Target, the bacterial flagellar protein FliJ: MLFIQLKDSKEIQKSLISDREVNIRYIEKVIRVYEAIDQFYSRYSCPTKRDIDLAEINRKMIREWKSNLDVARKRLAQAEREYNNKYGESRGGFDGNLAIKWSEEQ

Starting binder, a 93-residue minibinder: DDDDDDDDDDESVDDLIDALRAAFEELDSDDDDDDGFDKKARAAADALDIVEEALPRFAAAAPRIPDRDRPKLLRLFERIQRKLRKRPEVFAQ

Predicted structure:
Amino acid sequence: MLFIQLKDSKEIQKSLISDREVNIRYIEKVIRVYEAIDQFYSRYSCPTKRDIDLAEINRKMIREWKSNLDVARKRLAQAEREYNNKYGESRGGFDGNLAIKWSEEQ
Amino acid sequence: DDDDDDDDDDESVDDLIDALRAAFEELDSDDDDDDGFDKKARAAADALDIVEEALPRFAAAAPRIPDRDRPKLLRLFERIQRKLRKRPEVFAQ
């Protein structure tokens, strides 16, 4: 039970950071796929109306996924800051639960 | 040296379409895994690696793709776009 409490907090924070890094890599891949499709559409020399509509949807998706990437990067930065605050320094303004746990381990 | 380009040329448009279709089928089959978000995200990333590897070859070949093959490619791109759009919970969170 005690190891679960300490390990869970640190492991949860590590897992959160890892999950956010994986998510960022995935979002970057999605964006590259949409951008490659956009390159193909922009080389099309006689697009039908359907081709134009699909290219427009594709451009919209690129914008949305770039926004998702920005959000994901901010969430990773936040998770990294929280990890450093909890495990890099033991300050009196910290969550006392975690600070107490670390003091007990030492 | 041209053998690498000849290999891409030997990968005809049909071969490239087949590779993209296989990657889409891998991506599509991940919908059925209702357990383990990490497994689902990892399988989708693997399928996207296949798509990501194939798409630059299509972009490089785009000026030389015959008009008759363009509808095949556009349908496949449309399927990929719809699949990725359907999975915002995998991507946004």
């Amino acid at each position: 039970m005690l190891f679960i409490q300490l390990k869970d907090s640190k492991e949860i924070q590590k897992s959160l950071i890892s999950d956010r890094e994986v998510n960022i890599r995935y979002i970057e891949k999605v964006i590259r796929v949409y951008e490659a499709i956009d390159q193909f559409y922009s080389r099309y020399s006689c697009p039908t109306k359907r081709d134009i509509d699909l290219a427009e949807i594709n451009r919209k998706m690129i914008r949305e996924w770039k926004s998702n990437l920005d959000v994901a990067r901010k969430r990773l930065a936040q998770a990294e800051r929280e990890y450093n605050n909890k495990y890099g320094e033991s300050r009196g303004g910290f969550d006392g639960n975690l600070a107490i746990k670390w003091s007990e381990e030492q | 040296d041209d053998d690498d380009d000849d290999d891409d040329d030997d990968e005809s448009v049909d071969d490239l379409i087949d590779a993209l279709r296989a990657a889409f089928e891998e991506l599509d089959s991940d919908d059925d895994d209702d357990d383990g978000f990490d497994k689902k995200a990892r399988a989708a990333a693997d399928a996207l690696d296949i798509v990501e590897e194939a798409l630059p070859r299509f972009a490089a070949a785009a000026p030389r793709i015959p008009d008759r093959d363009r509808p095949k490619l556009l349908r496949l791109f449309e399927r990929i776009q719809r699949k990725l759009r359907k999975r915002p919970e995998v991507f946004a969170q």

The site spans a target helix from D19 to R43, the loop after it, and a second helical stretch from D51 to R75. Its side chains are a mix of hydrophobic, polar and charged. All structures and binding effects here are computed, not measured, and may be mistaken. Each round edits the parent sequence, the best design up to that point.

## Round 1: positions 42 and 45

What does R42->K + A45->L do in binder helix 3? The pair is expected to enhance affinity and becomes the parent sequence. The starting binder has no reliable pose, but now its L45 lies against target R25, Y26 and K29, while K42 finds no lasting partner. Leucine suits an aromatic ring flanked by the hydrocarbon stems of charged residues, so it is the likelier contributor, though the edits are not tested apart.

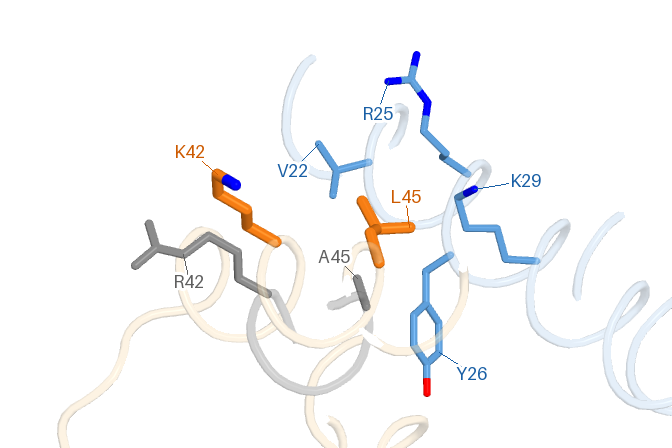
A45->L + R42->K near target V22, R25, Y26 and K29, with old side chains gray, new ones orange and target residues blue. In every panel, a dashed line is a polar contact in that particular model; the description keeps to bonds found in a majority of the models.

## Round 2: position 37

How does F37->N in helix 3 fare? Predicted affinity is about unchanged, and the parent sequence stays. The binder's phenylalanine rests on target D19, V22 and N23, whereas asparagine keeps no steady contact. This largely polar patch apparently gains little from the ring.

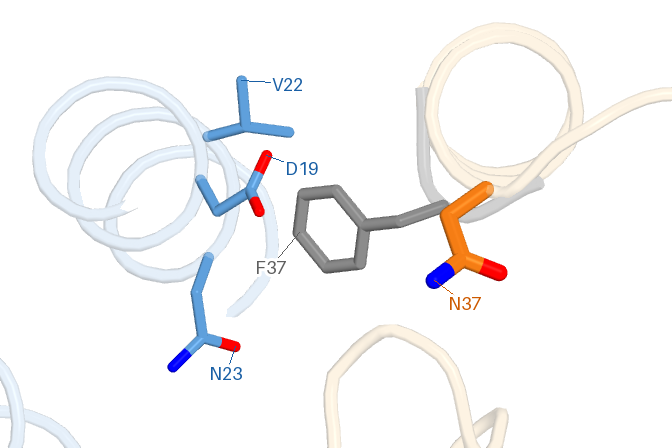
F37->N beside target D19, V22 and N23.

## Round 3: positions 41 and 85

What follows from A41->L + R85->L, in helices 3 and 4? The calculation disfavors the pair, and it is dropped. In the parent sequence, binder A41 grazes target V22 and binder R85 leans on target M61. The variant has no dependable pose, so contacts cannot show whether added bulk or lost charge is responsible.

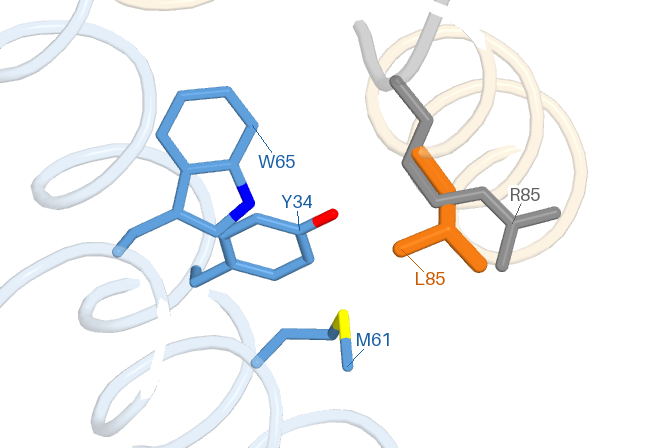
R85->L near target Y34, M61 and W65.

## Round 4: positions 51 and 62

How does helix 3 take V51->T + A62->I? The result is a poorer predicted binder and is set aside. Before the edits, binder V51 meets target V33, and binder A62 sits against target F40, R43 and Y44. Threonine brings a hydroxyl to a hydrophobic contact and isoleucine may crowd the alanine's space, but with no settled pose, both explanations are guesses.

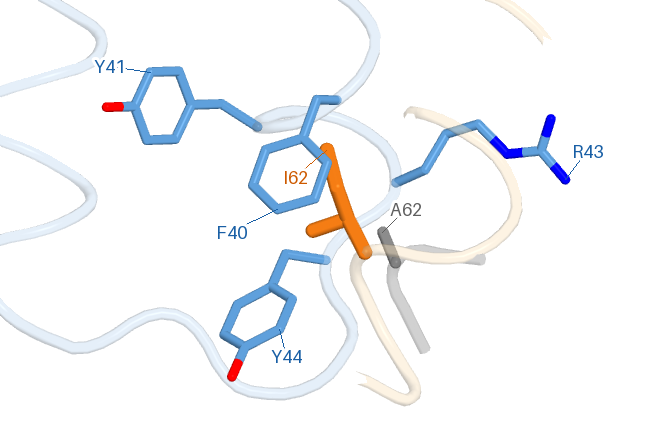
A62->I, laid onto the earlier design's pose, with target F40, Y41, R43 and Y44.

## Round 5: positions 45 and 63

What about L45->I + P63->D, both in helix 3? The calculation shows no real preference, so the parent sequence stands. Isoleucine covers target R25, Y26 and K29 just as leucine does, suggesting that either shape serves. Binder P63 only brushes target R43 and S45, and aspartate adds a hydrogen bond to S45 without evident benefit, perhaps because water competes for it.

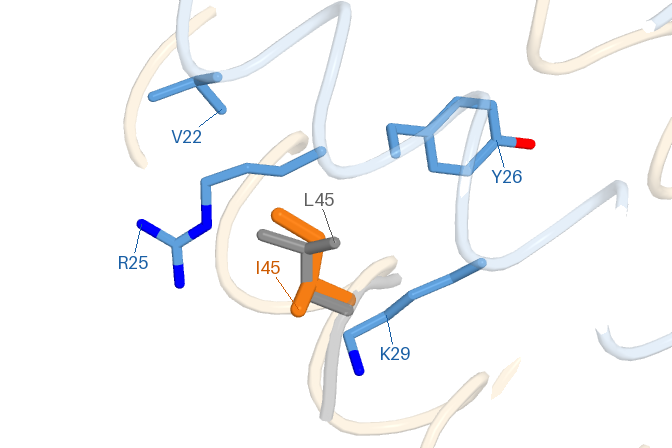
L45->I among target V22, R25, Y26 and K29.

## Round 6: positions 65 and 81

What comes of I65->M + Q81->M, in a binder loop and helix 4? They are expected to reduce affinity and are not kept. Binder I65 ordinarily contacts target F40, while binder Q81 lies on target Y34 and I37 and hydrogen-bonds to N58. Methionine lacks the amide for that bond, a plausible cost, but the pose becomes uncertain and either edit could matter.

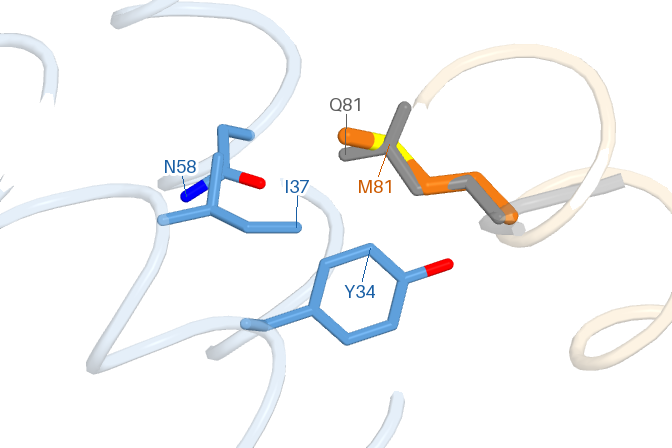
Q81->M near target Y34, I37 and N58.

## Round 7: positions 49 and 81

How is D49->F + Q81->L, in helices 3 and 4, received? It is strongly disfavored by the calculation and discarded. Phenylalanine cannot form binder D49's salt bridge with target K29, nor leucine binder Q81's hydrogen bond with target N58. Losing these polar partnerships may explain the result, though no trustworthy pose remains to check.

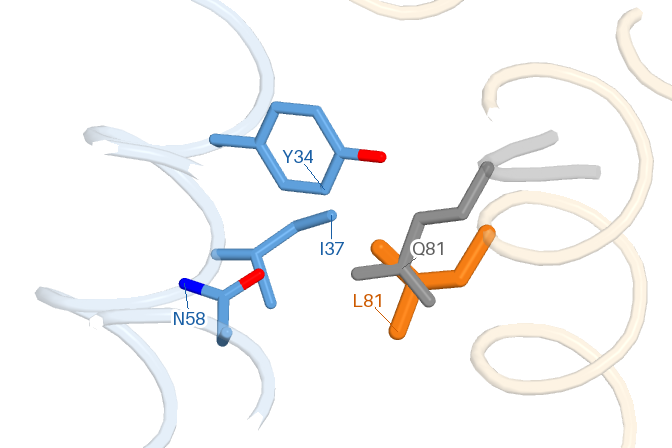
Q81->L with target Y34, I37 and N58.

## Round 8: positions 41 and 77

Where does A41->V + F77->H, in helices 3 and 4, lead? Predicted affinity falls, and the parent sequence is retained. Binder F77 nestles against target I37 and F40, a hydrophobic surface that may suit polar histidine less well. Valine also enlarges binder A41 beside target V22. The variant's placement is too uncertain to separate these effects.

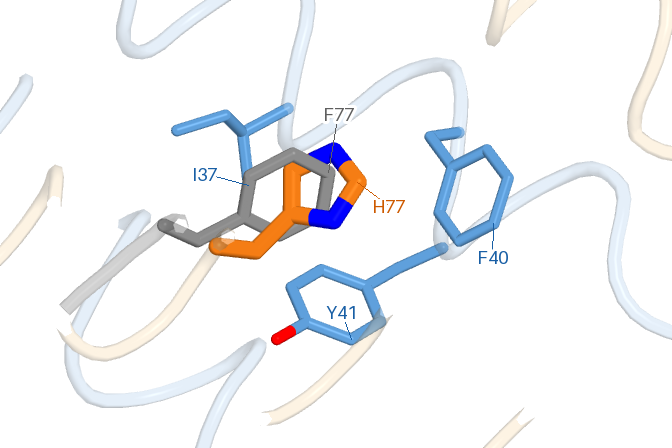
F77->H beside target I37, F40 and Y41.

## Round 9: positions 67 and 73

What is the effect of D67->P + L73->T in helix 4? The calculation favors this pair, and both edits carry forward. Binder position 67 has no stable target contact before or after, and T73 touches target F40 as leucine did. Elsewhere, binder F58 gains contact with F40 and binder F37 leaves target V22. Proline might steady the start of helix 4, but the contacts offer no clear explanation.

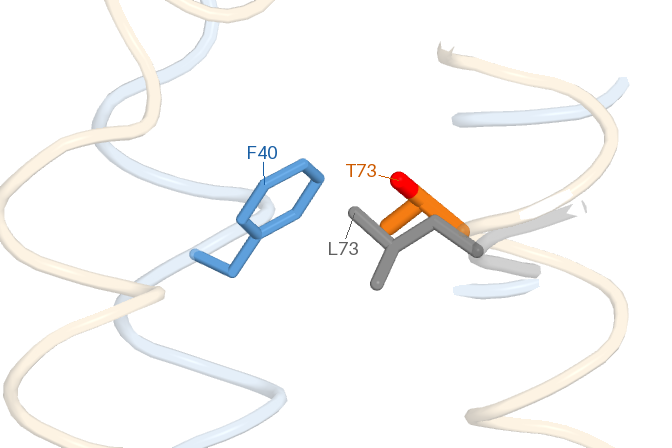
L73->T next to target F40.

## Round 10: positions 60 and 81

How does A60->E + Q81->W, in helices 3 and 4, compare? It yields a much poorer predicted binder and is dropped. Binder position 60 skims target R43 either way. Tryptophan keeps contact with target Y34 and I37, still hydrogen-bonds to N58, and extends to Y41 and L54, but glutamine's backbone hydrogen bond with Y34 is gone. The large ring may fit awkwardly, although the glutamate cannot be excluded. A bond to N58 evidently does not suffice.

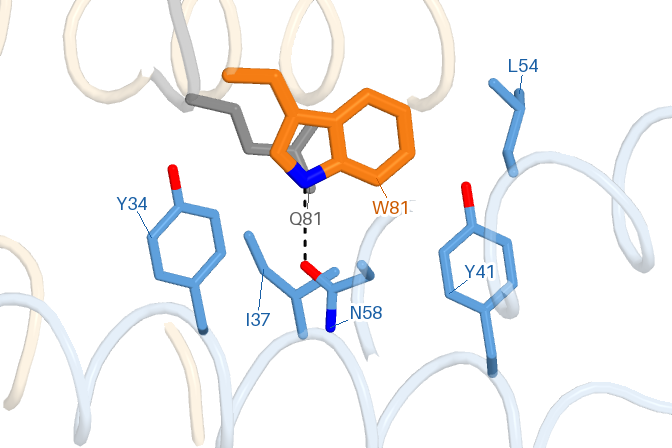
Q81->W among target Y34, I37, Y41, L54 and N58.

## Round 11: position 56

What happens with P56->L in helix 3? This edit is expected to enhance affinity and joins the parent sequence. Both side chains rest on target A36. Binder D49 now also lies against target K29, while binder E52 loses its salt bridges to target K29 and R32. Proline interrupts a helix's backbone hydrogen bonding, so leucine probably helps by regularizing the helix while preserving a hydrophobic contact.

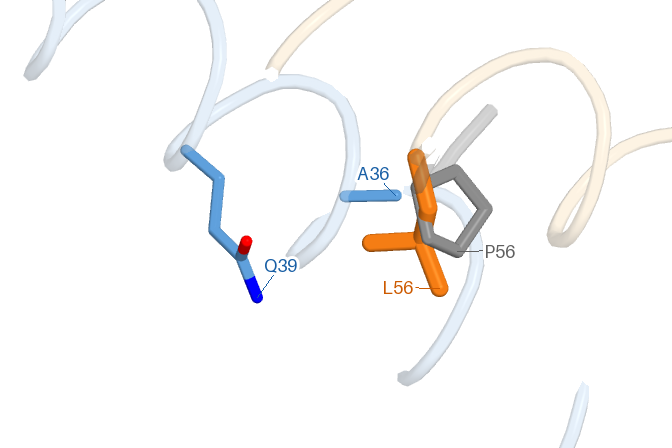
P56->L near target A36 and Q39.

## Round 12: position 59

What does A59->T bring to helix 3? It is disfavored by the calculation and left behind. The binder's alanine sits against target Q39 and F40. Threonine keeps these contacts, reaches target R43 and hydrogen-bonds to the backbone of A36 and F40. Those additions do not explain a decline, but a branched side chain may be a poor fit where helices approach closely.

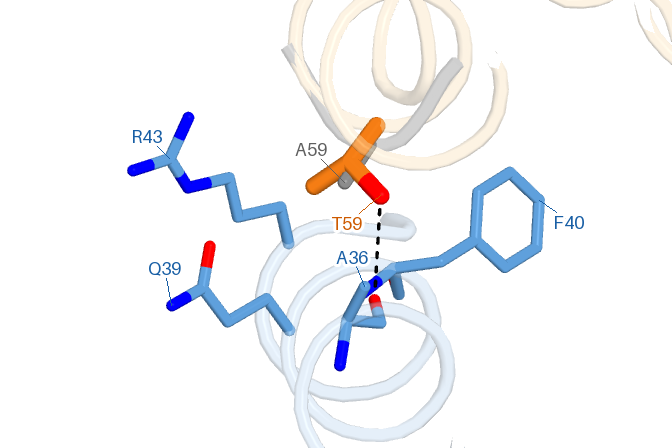
A59->T with target A36, Q39, F40 and R43.

## Round 13: position 62

And A62->V, in the same helix? Affinity is predicted to drop, so alanine stays. Valine adds target Y44 to alanine's contacts with F40 and R43. Far away, binder P88 leaves target Y26 and binder F91 leaves target V22, while F91 gains a backbone hydrogen bond with target N23. Extra bulk may shift the whole binder, which would also fit round 4.

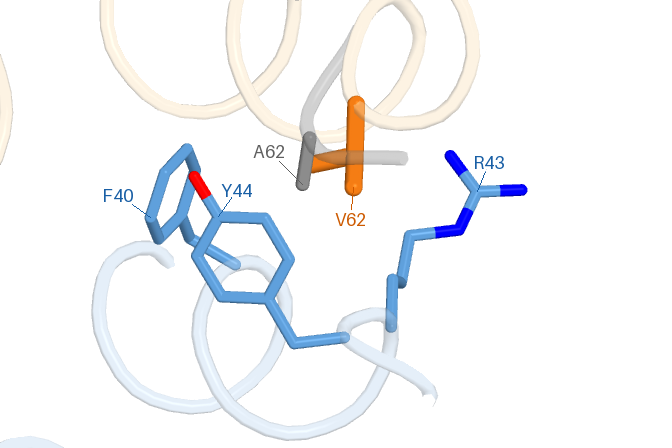
A62->V against target F40, R43 and Y44.

## Round 14: positions 41 and 70

How does A41->K + R70->G, in helices 3 and 4, turn out? The variant is a poorer predicted binder and is not adopted. Binder K41 makes fuller contact with target V22 than alanine did. Binder R70, however, had lain along target Y44 and formed a salt bridge with target D51, and glycine retains only a glancing touch on Y44. That loss is a plausible cause, though every pair that enlarges A41 has also been disfavored.

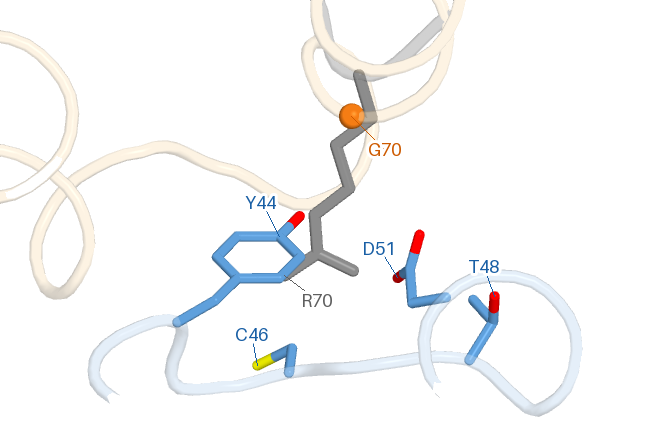
R70->G near target Y44, C46, T48 and D51.

## Round 15: positions 59 and 62

What results from A59->H + A62->I in helix 3? The pair is expected to reduce affinity sharply and is discarded. Histidine keeps target Q39 and gains a backbone hydrogen bond with R43 but loses F40, while isoleucine retains alanine's contacts with F40 and R43. Binder L56 and I65 also part from target A36 and F40, respectively. As in rounds 12 and 13, larger side chains seem to disturb a close fit.

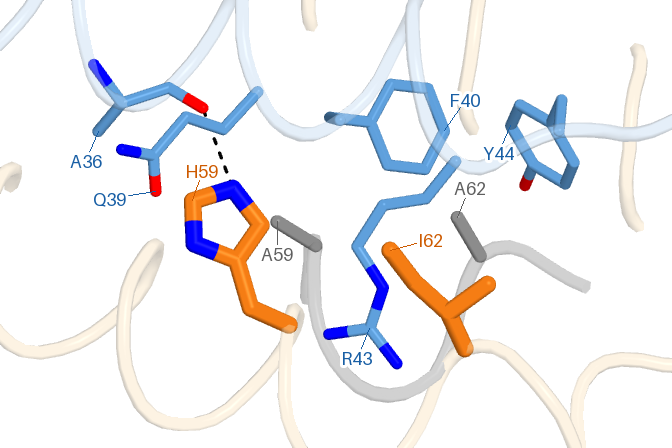
A59->H + A62->I with target A36, Q39, F40, R43 and Y44.

## Round 16: positions 58 and 84

What of F58->W + L84->M, in helices 3 and 4? The calculation disfavors them, and neither is kept. Tryptophan still meets target F40. Methionine preserves leucine's contacts with target V30, V33 and Y34 and adds a backbone hydrogen bond with Y26. Binder T73 loses F40, possibly displaced by the bigger ring, but the contacts explain little.

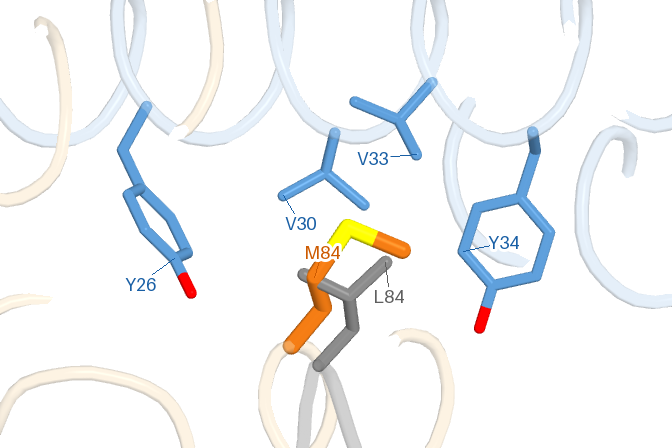
L84->M among target Y26, V30, V33 and Y34.

## Round 17: positions 37 and 77

How do F37->Y + F77->L, in helices 3 and 4, perform? Predicted binding is essentially level, so the parent sequence remains. Binder position 37 goes from resting on target D19 to grazing D19 and V22. Leucine at binder position 77 keeps target F40 but gives up I37 and Y41, suggesting that an aromatic ring is not essential there.

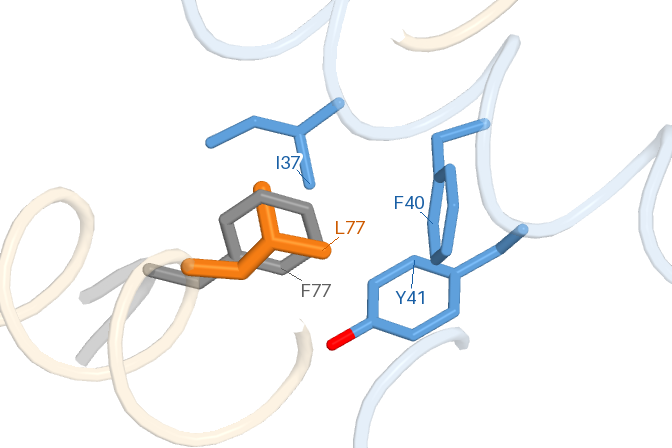
F77->L beside target I37, F40 and Y41.

## Round 18: positions 77 and 91

What is the outcome of F77->M + F91->A, in helix 4 and the binder's tail? Expected affinity declines, and the pair is dropped. Methionine, like leucine before it, keeps only target F40. Alanine gives up binder F91's contacts with target V22 and Y26, and binder Q81 loses its hydrogen bond to target N58. Since a similar loss at position 77 was tolerated, removing F91 is a reasonable but unproven suspect.

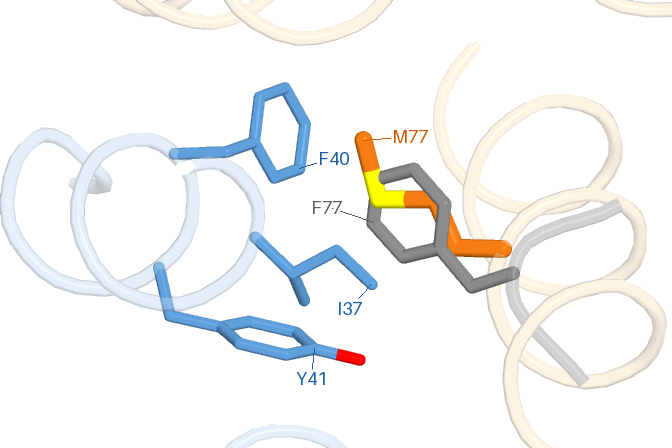
F77->M near target I37, F40 and Y41.

## Round 19: positions 87 and 92

What does R87->M + A92->F do in the tail? The calculation rates it about even with the parent sequence, which stays. Methionine keeps target Y26 but loses W65, which binder P88 picks up. Binder F92 reaches target N23, where alanine had no steady contact, while binder F91 leaves target V22. These exchanges may simply cancel.

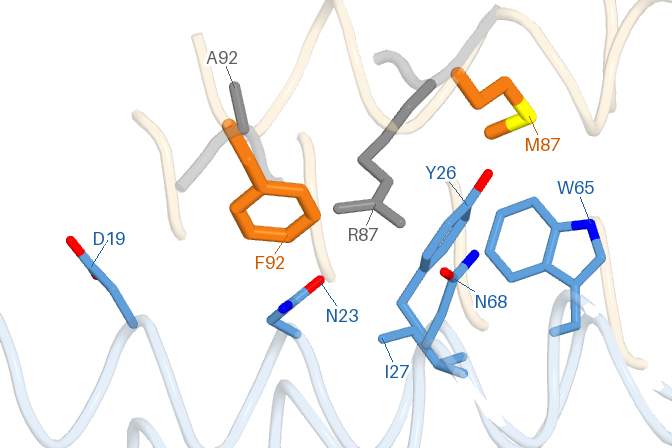
R87->M + A92->F with target D19, N23, Y26, I27, W65 and N68.

## What the target asks of a binder

The best design, from round 11, carries R42->K + A45->L + P56->L + D67->P + L73->T. It is a far better predicted binder than the start, with a confidently modelled interface.

Its sequence: DDDDDDDDDDESVDDLIDALRAAFEELDSDDDDDDGFDKKAKAALDALDIVEEALLRFAAAAPRIPPRDRPKTLRLFERIQRKLRKRPEVFAQ

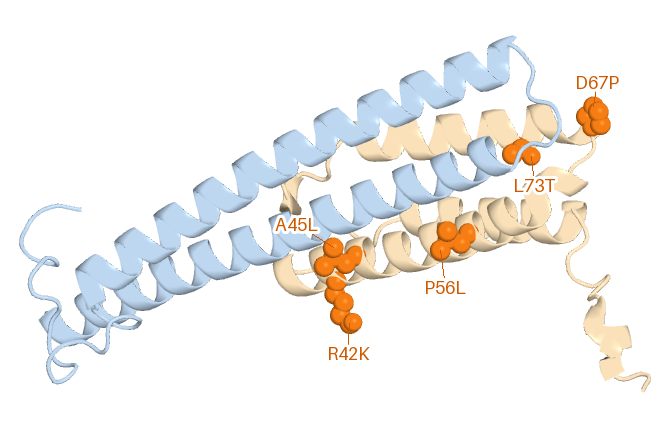
The final complex, with the target pale blue, the binder pale orange and side chains that differ from the start as orange spheres.

The predictions favor binder helices 3 and 4 covering the target's hydrophobic stripe from Y26 to Y41. Leucine or isoleucine suits binder position 45, against target R25, Y26 and K29, and leucine is preferred over proline at 56, against target A36. Binder L48, V51, L55 and L84 cover the middle of the stripe, and binder F58, I65, T73 and F77 gather around target F40. Binder F91 rests on target V22 and Y26.

The favored designs also keep specific polar partners: binder D49 with target K29, binder R70 with target D51, and binder Q81 with target N58. Every replacement of these is disfavored, although always alongside another edit. Binder positions 37, 63, 87 and 92 appear more forgiving.

The clearest thing the predictions discourage is enlarging binder A59 or A62, where alanine fits best of the residues tried. With less certainty, they also discourage bulk at binder position 41 and histidine at 77. On this target, added contacts repeatedly accompany poorer predicted binding, so a close fit appears to matter more than reach.